Q: A glutamate on one strand of the target sits against the nanobody's CDR2 loop. The target is a fluoroacetyl-CoA-specific thioesterase-like domain-containing protein from Actinomycetes, and both chains are numbered sequentially, without antibody numbering.

Target: MQHEVTDADTAVTVGSGDVPVLATPRLIAWLEAATVRAAASFTGSGQTTVGTAVRVRHLRATPVGGRVEVSAEASASVAGGRLTFAVQAVDGSGRLVATGEIDRAVVDRQQFLARTADPAAGR

Starting nanobody: QVQLQESGGGLVQPGGSLRLSCAASGTISSINSLGWYRQAPGKERELVASIFRFGTTNYAESVEGRFTISRDNVKNTLYLQMNSLKPEDTAMYYCRDINGESWGQGTQVTVSS

Backbone model:
């Protein structure tokens, strides 16, 4: 997935810092969206995935107008529907911008939403 | 430490094909993402294609549909099949362990009539 950094994506605008370069939380959101796409083959009818952990290093700043390509690949699954994705971001010059892992859990959509509306019901 | 060695470059006519190889050795169990980069004279290195351990690929727009990246995890070898070559593909081509930041020596590809 390719993204161009806009003023709205910067740390100063997002509130995660005081510099006008791509904000780490915005980059993590782009990486997580790539894991949503990569997770599609692990879900059945009525299922979705939710993010549960992020282990990402943001290694290089990207200015406004810079381009970032994000990608994800499923690298492990464990009992109980937990998925681990290897994630990577590279810039328009092919330099590594970010690397790491993101975990997702496979859940039933309706059951998950019902638990968040009434936490006691999620027992 | 990962060591990388490219081969398969050469001189080819426009419309021709080449296949590049890159042998990986050393602490290769830590390699997750491998890539081919290229550098034309007077330009910065650019990512041409990358491949994750289990086969997920990514391509630069300028080579999509013409180049195919693949890897053999048993032989620890990365490949780049280059078809329909154009003069603008002329560059030194480098293999890289993207996450570990190791580079190969490079192999020259020249596309000229």
């Amino acid at each position: 997935m390719q993204h161009e950094v806009t003023d709205a994506d910067t740390a100063v605008t997002v509130g995660s810092g005081d510099v006008p370069v791509l904000a780490t939380p915005r980059l993590i959101a782009w990486l997580e969206a790539a894991t949503v796409r990569a997770a599609a083959s692990f879900t059945g009818s009525g299922q979705t995935t939710v993010g549960t952990a992020v282990r990402v290093r943001h290694l290089r700043a990207t200015p406004v107008g810079g381009r970032v390509e994000v990608s994800a690949e499923a690298s492990a699954s464990v009992a109980g529907g937990r998925l681990t994705f290897a994630v990577q971001a590279v810039d328009g010059s092919g330099r590594l911008v970010a690397t790491g892992e993101i975990d997702r859990a496979v859940v039933d959509r309706q059951q998950f939403l019902a638990r968040t509306a009434d936490p006691a019901a999620g027992r | 430490q990962v060591q990388l060695q490219e081969s398969g470059g050469g001189l080819v006519q426009p419309g021709g094909s080449l296949r590049l190889s890159c042998a990986a050795s050393g602490t290769i169990s830590s390699i997750n993402s491998l890539g081919w980069y290229r550098q034309a004279p007077g330009k910065e290195r650019e990512l041409v294609a990358s491949i994750f351990r289990f086969g997920t690929t990514n391509y630069a727009e300028s080579v999509e549909g013409r180049f195919t990246i693949s890897r053999d995890n048993v032989k620890n070898t990365l490949y780049l099949q280059m078809n329909s070559l154009k003069p603008e593909d002329t560059a030194m081509y480098y293999c890289r362990d993207i996450n570990g930041e190791s580079w190969g020596q490079g192999t020259q590809v020249t596309v000229s009539s």

How do they meet?

A: That glutamate, target E73, hydrogen-bonds to the backbone of binder residues 54–56 and the T56 side chain. Binder F52 lies across target S71, E73, A86 and Q88, while binder S33 and N99 hydrogen-bond to target Q88 and T99, respectively. All structures here are models, so every effect on binding is a prediction. Each step alters the baseline, the best design so far.

Q: What does T56→H do in the binder's CDR2?

A: Computed binding goes down. Threonine both touches and hydrogen-bonds to target E73, whereas the histidine variant has no reliable placement. The larger ring may be unable to reproduce that close fit.

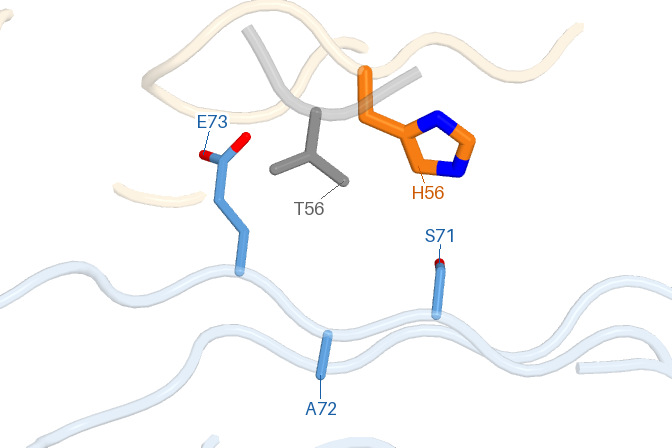
T56→H near target S71, A72 and E73, with the old side chain gray, the new one orange and target residues blue. These views use one predicted model apiece and draw its polar contacts as dashes; the text goes by what most predictions agree on, which may be fewer bonds.

Q: And S33→E + N99→T, in CDR1 and CDR3?

A: The pair is predicted to be very damaging. It replaces the hydrogen-bond partners of target Q88 and T99, and no dependable complex emerges. Either substitution could be responsible.

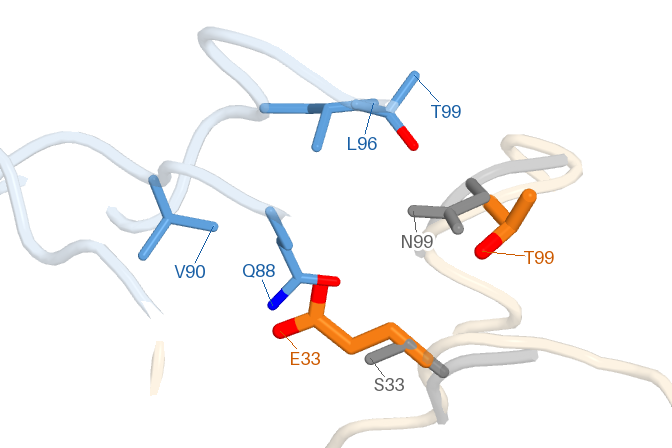
S33→E + N99→T overlaid on the baseline pose, near target Q88 and T99.

Q: What about N99→E?

A: The modelled interface improves, and this becomes the baseline. Where asparagine hydrogen-bonds to target T99, glutamate rests against it and forms a salt bridge with target R57, a plausible source of the gain.

The nanobody also repositions. Binder S50 gains a hydrogen bond to target Q88, binder L47 replaces Y37 as the partner of target G94, and binder E44 trades target S93 for a salt bridge with R95.

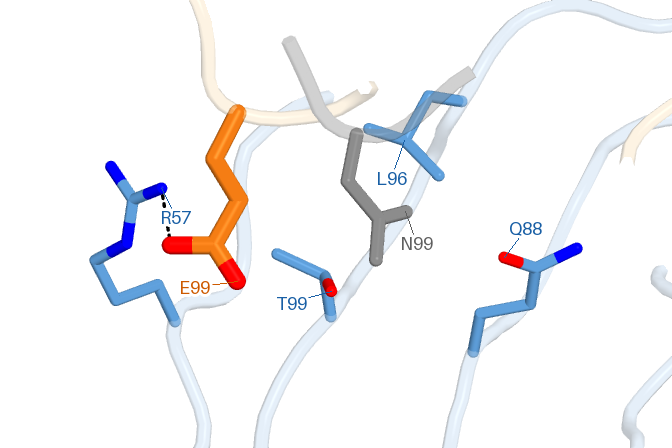
N99→E beside target R57, Q88, L96 and T99.

Q: How does F52→W + R53→K fare in CDR2?

A: The modelled interaction gets weaker. Tryptophan covers much the same patch as phenylalanine and adds a hydrogen bond to target S71, but K53 only grazes target E73, losing the backbone hydrogen bond of R53. The recently gained bonds of binder E44, L47 and S50 also disappear. An added hydrogen bond need not compensate for disruption elsewhere.

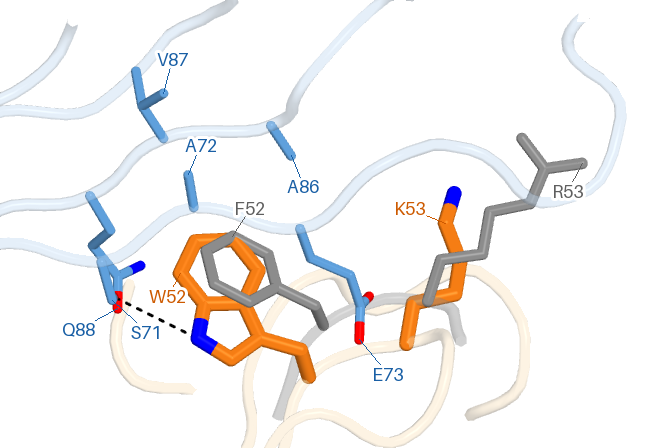
F52→W + R53→K against target S71, E73, A86 and Q88.

Q: What happens with N32→R + I98→L, in CDR1 and CDR3?

A: This is predicted to be advantageous, and both are carried forward. Asparagine touches target A86; the longer arginine keeps that contact and reaches farther, hydrogen-bonding to target T99 and the G100 backbone. Isoleucine rests on target L96, while leucine only brushes Q88, V90 and L96.

Binder L47 now lies against target V90 and G94, though its backbone bond and binder E44's salt bridge are lost. Arginine's reach is an appealing explanation, but this step cannot divide the credit.

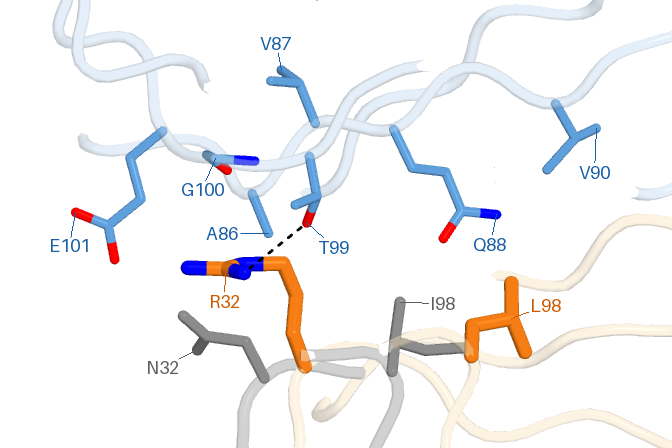
N32→R + I98→L near target A86, V90, T99 and G100.

Q: What is the effect of T56→E?

A: Computed binding goes down sharply, and the model cannot settle on a pose. A negative charge replaces the hydroxyl beside target E73, so repulsion is plausible. Since histidine also does poorly, threonine's compact shape may matter too.

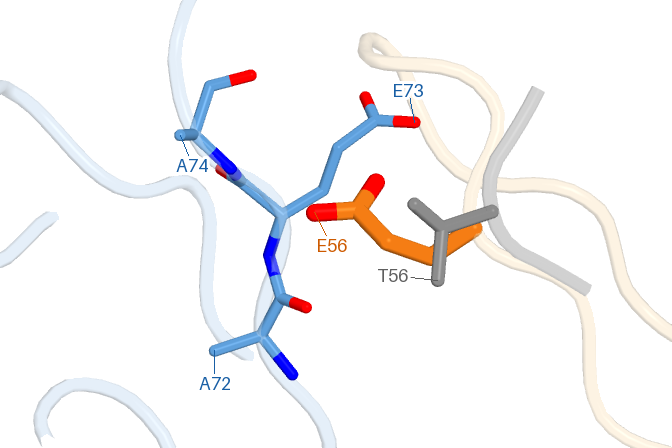
T56→E overlaid on the baseline pose, beside target A72, E73 and A74.

Q: And S33→D + S50→N?

A: The calculation strongly disfavors them. Both serines hydrogen-bond to target Q88, and the variant has no trustworthy placement. The replacements are polar too, but their extra bulk may spoil the geometry at either position.

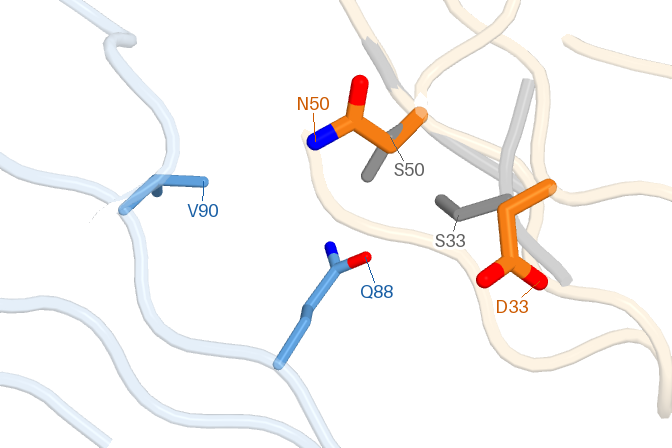
S33→D + S50→N overlaid on the baseline pose, near target Q88 and V90.

Q: What about S30→N + F54→R?

A: They are predicted to be tolerated, with essentially no change, so the baseline stays. Binder position 30 has no lasting contact either way. Like phenylalanine, R54 lies against target E73 and S75 and keeps the backbone hydrogen bond to E73. Binder E99 loses a contact with target L96.

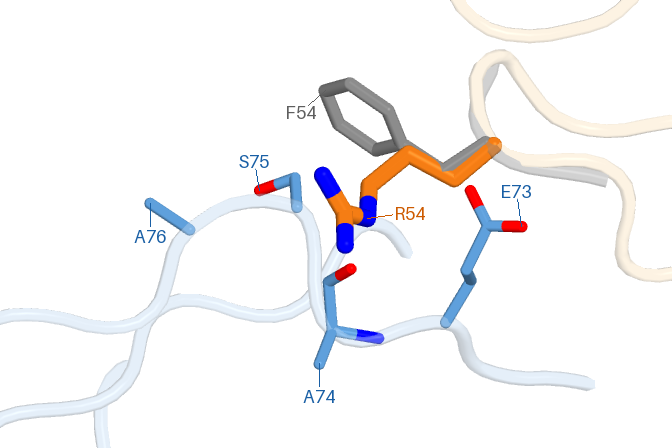
F54→R beside target E73, A74, S75 and A76.

Q: How does R53→L turn out?

A: The modelled interface deteriorates severely. The backbone bond to target E73 survives, but binder R32 loses its hold on target G100, and binder S50 its bond to target Q88. The local contact does not explain this; arginine may support the loop arrangement or supply useful positive charge.

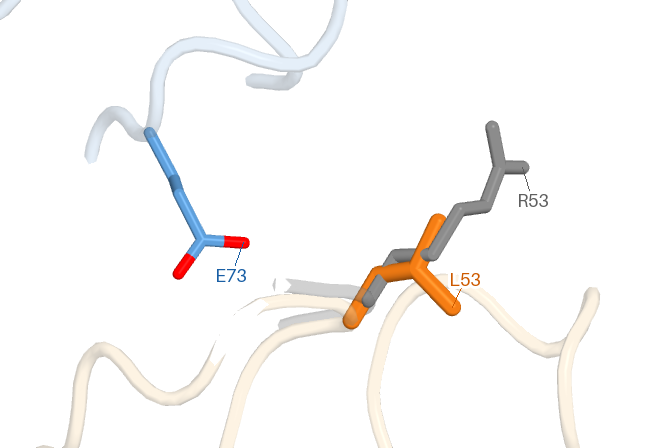
R53→L beside target E73.

Q: What does F52→Y do?

A: It is predicted to be highly damaging. Phenylalanine spans target S71, A72 and E73 on one strand and A86, V87 and Q88 on another. With tyrosine, no convincing complex forms, perhaps because its hydroxyl finds neither room nor a partner.

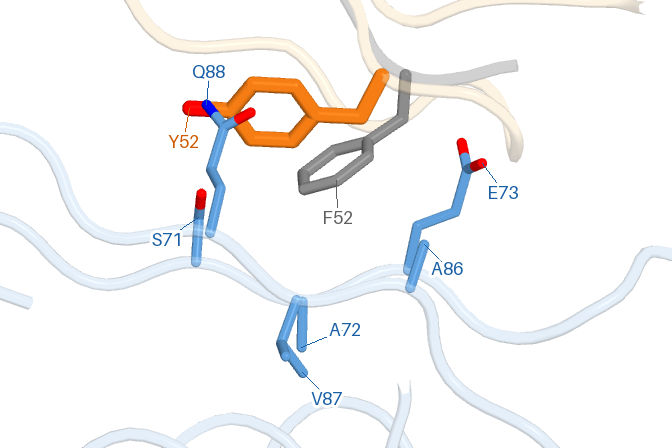
F52→Y overlaid on the baseline pose, against target S71–E73 and A86–Q88.

Q: And F52→Y + N58→Y?

A: Again, computed binding falls steeply, leaving the pose uncertain. Besides altering the ring, this replaces binder N58, which hydrogen-bonds to target S71. F52→Y is harmful alone, so the result shows only that Y58 does not rescue it.

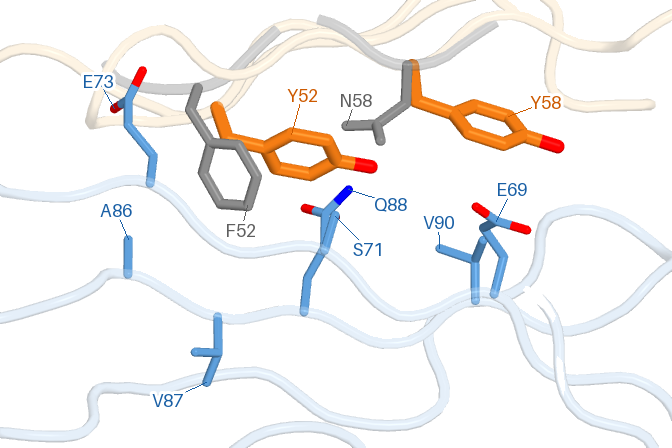
F52→Y + N58→Y overlaid on the baseline pose, near target E69, S71 and Q88.

Q: What comes of G55→Y + E99→Q?

A: The modelled interaction gets much weaker, with no reliable binding arrangement. Binder G55 bonds to target E73 through its backbone, and a bulky residue could distort that turn. Glutamine removes the charge that pairs with target R57. These possible costs cannot be separated here.

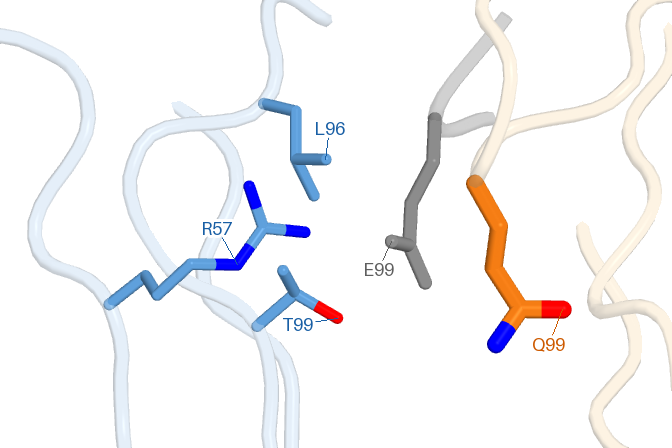
E99→Q overlaid on the baseline pose, near target R57, L96 and T99.

Q: What about S50→T + F52→L?

A: This pair is heavily disfavored by the calculation, and its placement is doubtful. Threonine keeps a hydroxyl but adds a methyl group beside target Q88, while leucine gives up the flat ring spanning the strands. Crowding, lost coverage or both could be the cause.

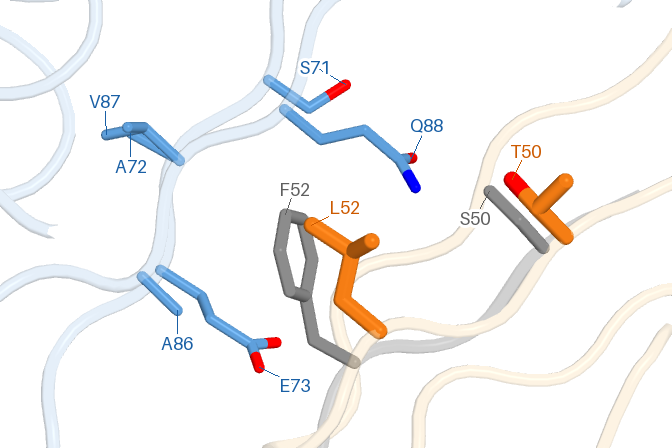
S50→T + F52→L against target S71, E73, A86 and Q88.

Q: How does R32→L compare?

A: Computed binding goes down. Leucine touches target A86 and Q88 but lacks arginine's hydrogen bonds to target T99 and G100. This suggests that arginine's polar tip contributes something that nonpolar contact cannot replace.

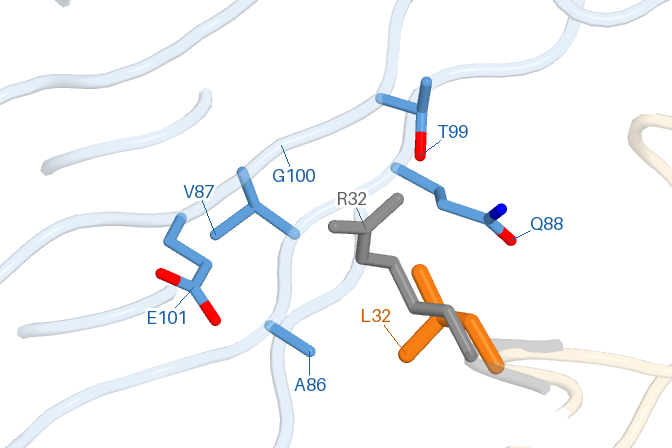
R32→L near target A86, Q88, T99 and G100.

Q: And F54→R + T57→A in CDR2?

A: The modelled interface improves, making this the baseline. R54 retains phenylalanine's contacts with target E73 and S75, including the backbone bond, and extends to A76. Binder position 57 makes no persistent contact before or after. Because F54→R is neutral alongside S30→N, arginine cannot simply take the credit, and the contacts leave the gain partly unexplained.

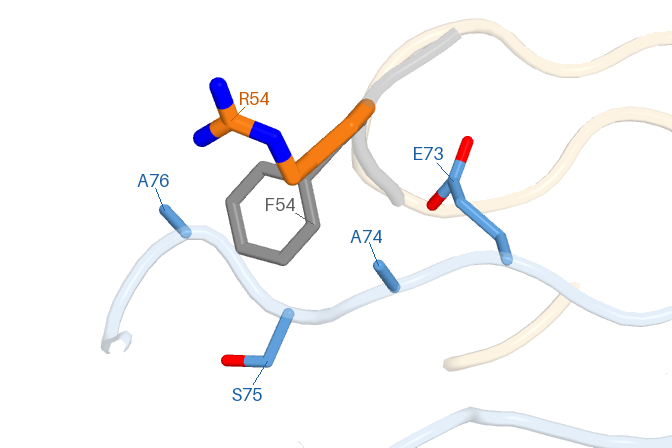
F54→R next to target E73, S75 and A76.

Q: What happens with S50→L + F52→L?

A: The predicted damage is large, and no credible pose remains. L50 cannot make serine's side-chain hydrogen bond to target Q88, and L52 offers less flat surface than phenylalanine. Both unfavorable pairs at these positions include F52→L, so position 50's own tolerance stays unclear.

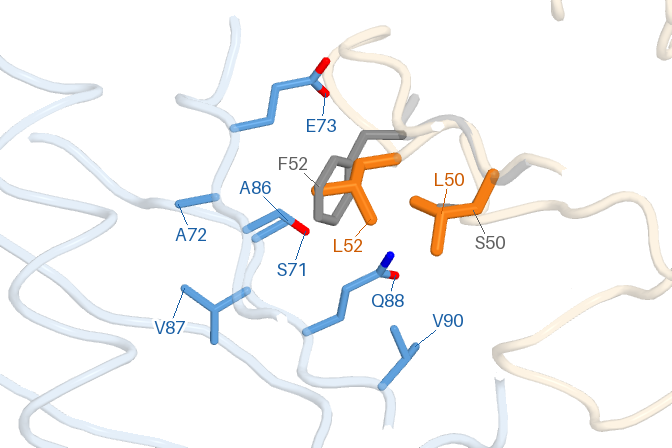
S50→L + F52→L overlaid on the baseline pose, near target S71, Q88 and V90.

Q: What does F52→K give?

A: A much weaker modelled interaction, without a well-defined placement. Although target E73 is close enough to suggest a charge pair, a flexible, charged chain probably substitutes poorly for a ring covering target A86 and its neighbors.

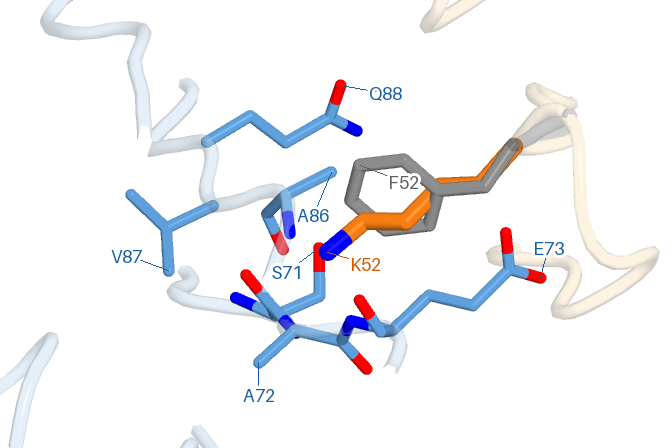
F52→K overlaid on the baseline pose, against target S71–E73 and A86–Q88.

Q: And S33→H + F52→R?

A: The calculation strongly disfavors this pair and finds no dependable pose. Histidine enlarges the small hydrogen-bond partner of target Q88, while arginine puts charge where the phenyl ring lies. That fits the lysine result, though either substitution may contribute.

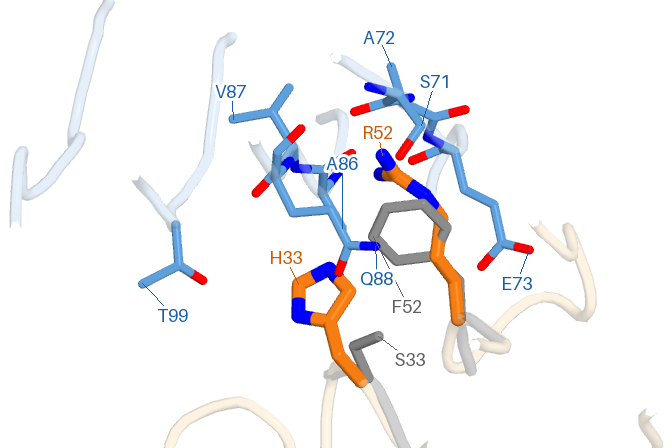
S33→H + F52→R overlaid on the baseline pose, near target E73, A86, Q88 and T99.

Q: Which design comes out best overall?

A: The one carrying N32→R + F54→R + T57→A + I98→L + N99→E. Its predicted binding is far better than the start's, and its interface is modelled with confidence. In this model, binder R32 also forms a salt bridge with target E101.

Its sequence: QVQLQESGGGLVQPGGSLRLSCAASGTISSIRSLGWYRQAPGKERELVASIFRRGTANYAESVEGRFTISRDNVKNTLYLQMNSLKPEDTAMYYCRDLEGESWGQGTQVTVSS

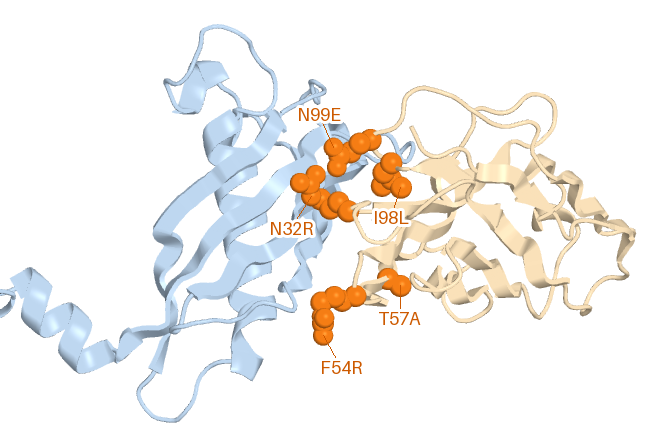
The final complex, with the target pale blue, the binder pale orange and side chains that differ from the start as orange spheres.

Q: What does this target want from a binder?

A: The predictions favor phenylalanine at binder position 52, lying across the two strands, and a CDR2 backbone at 53–56 that hydrogen-bonds to target E73. Within that loop they favor R53 and the small hydroxyl side chain of T56, while position 54 accepts phenylalanine or arginine. G55 and the serines at 33 and 50, which bond to target Q88, look worth keeping, though they change only in paired substitutions.

Long, charged side chains are favored where they reach complementary partners: binder E99 toward target R57, and binder R32 toward target T99, G100 and E101. Framework L47 adds nonpolar contact with target V90 and G94.

The predictions argue against tyrosine or lysine at binder position 52, histidine or glutamate at 56, and leucine at 32 or 53. With less certainty, they also discourage other replacements of F52 and extra bulk beside target Q88.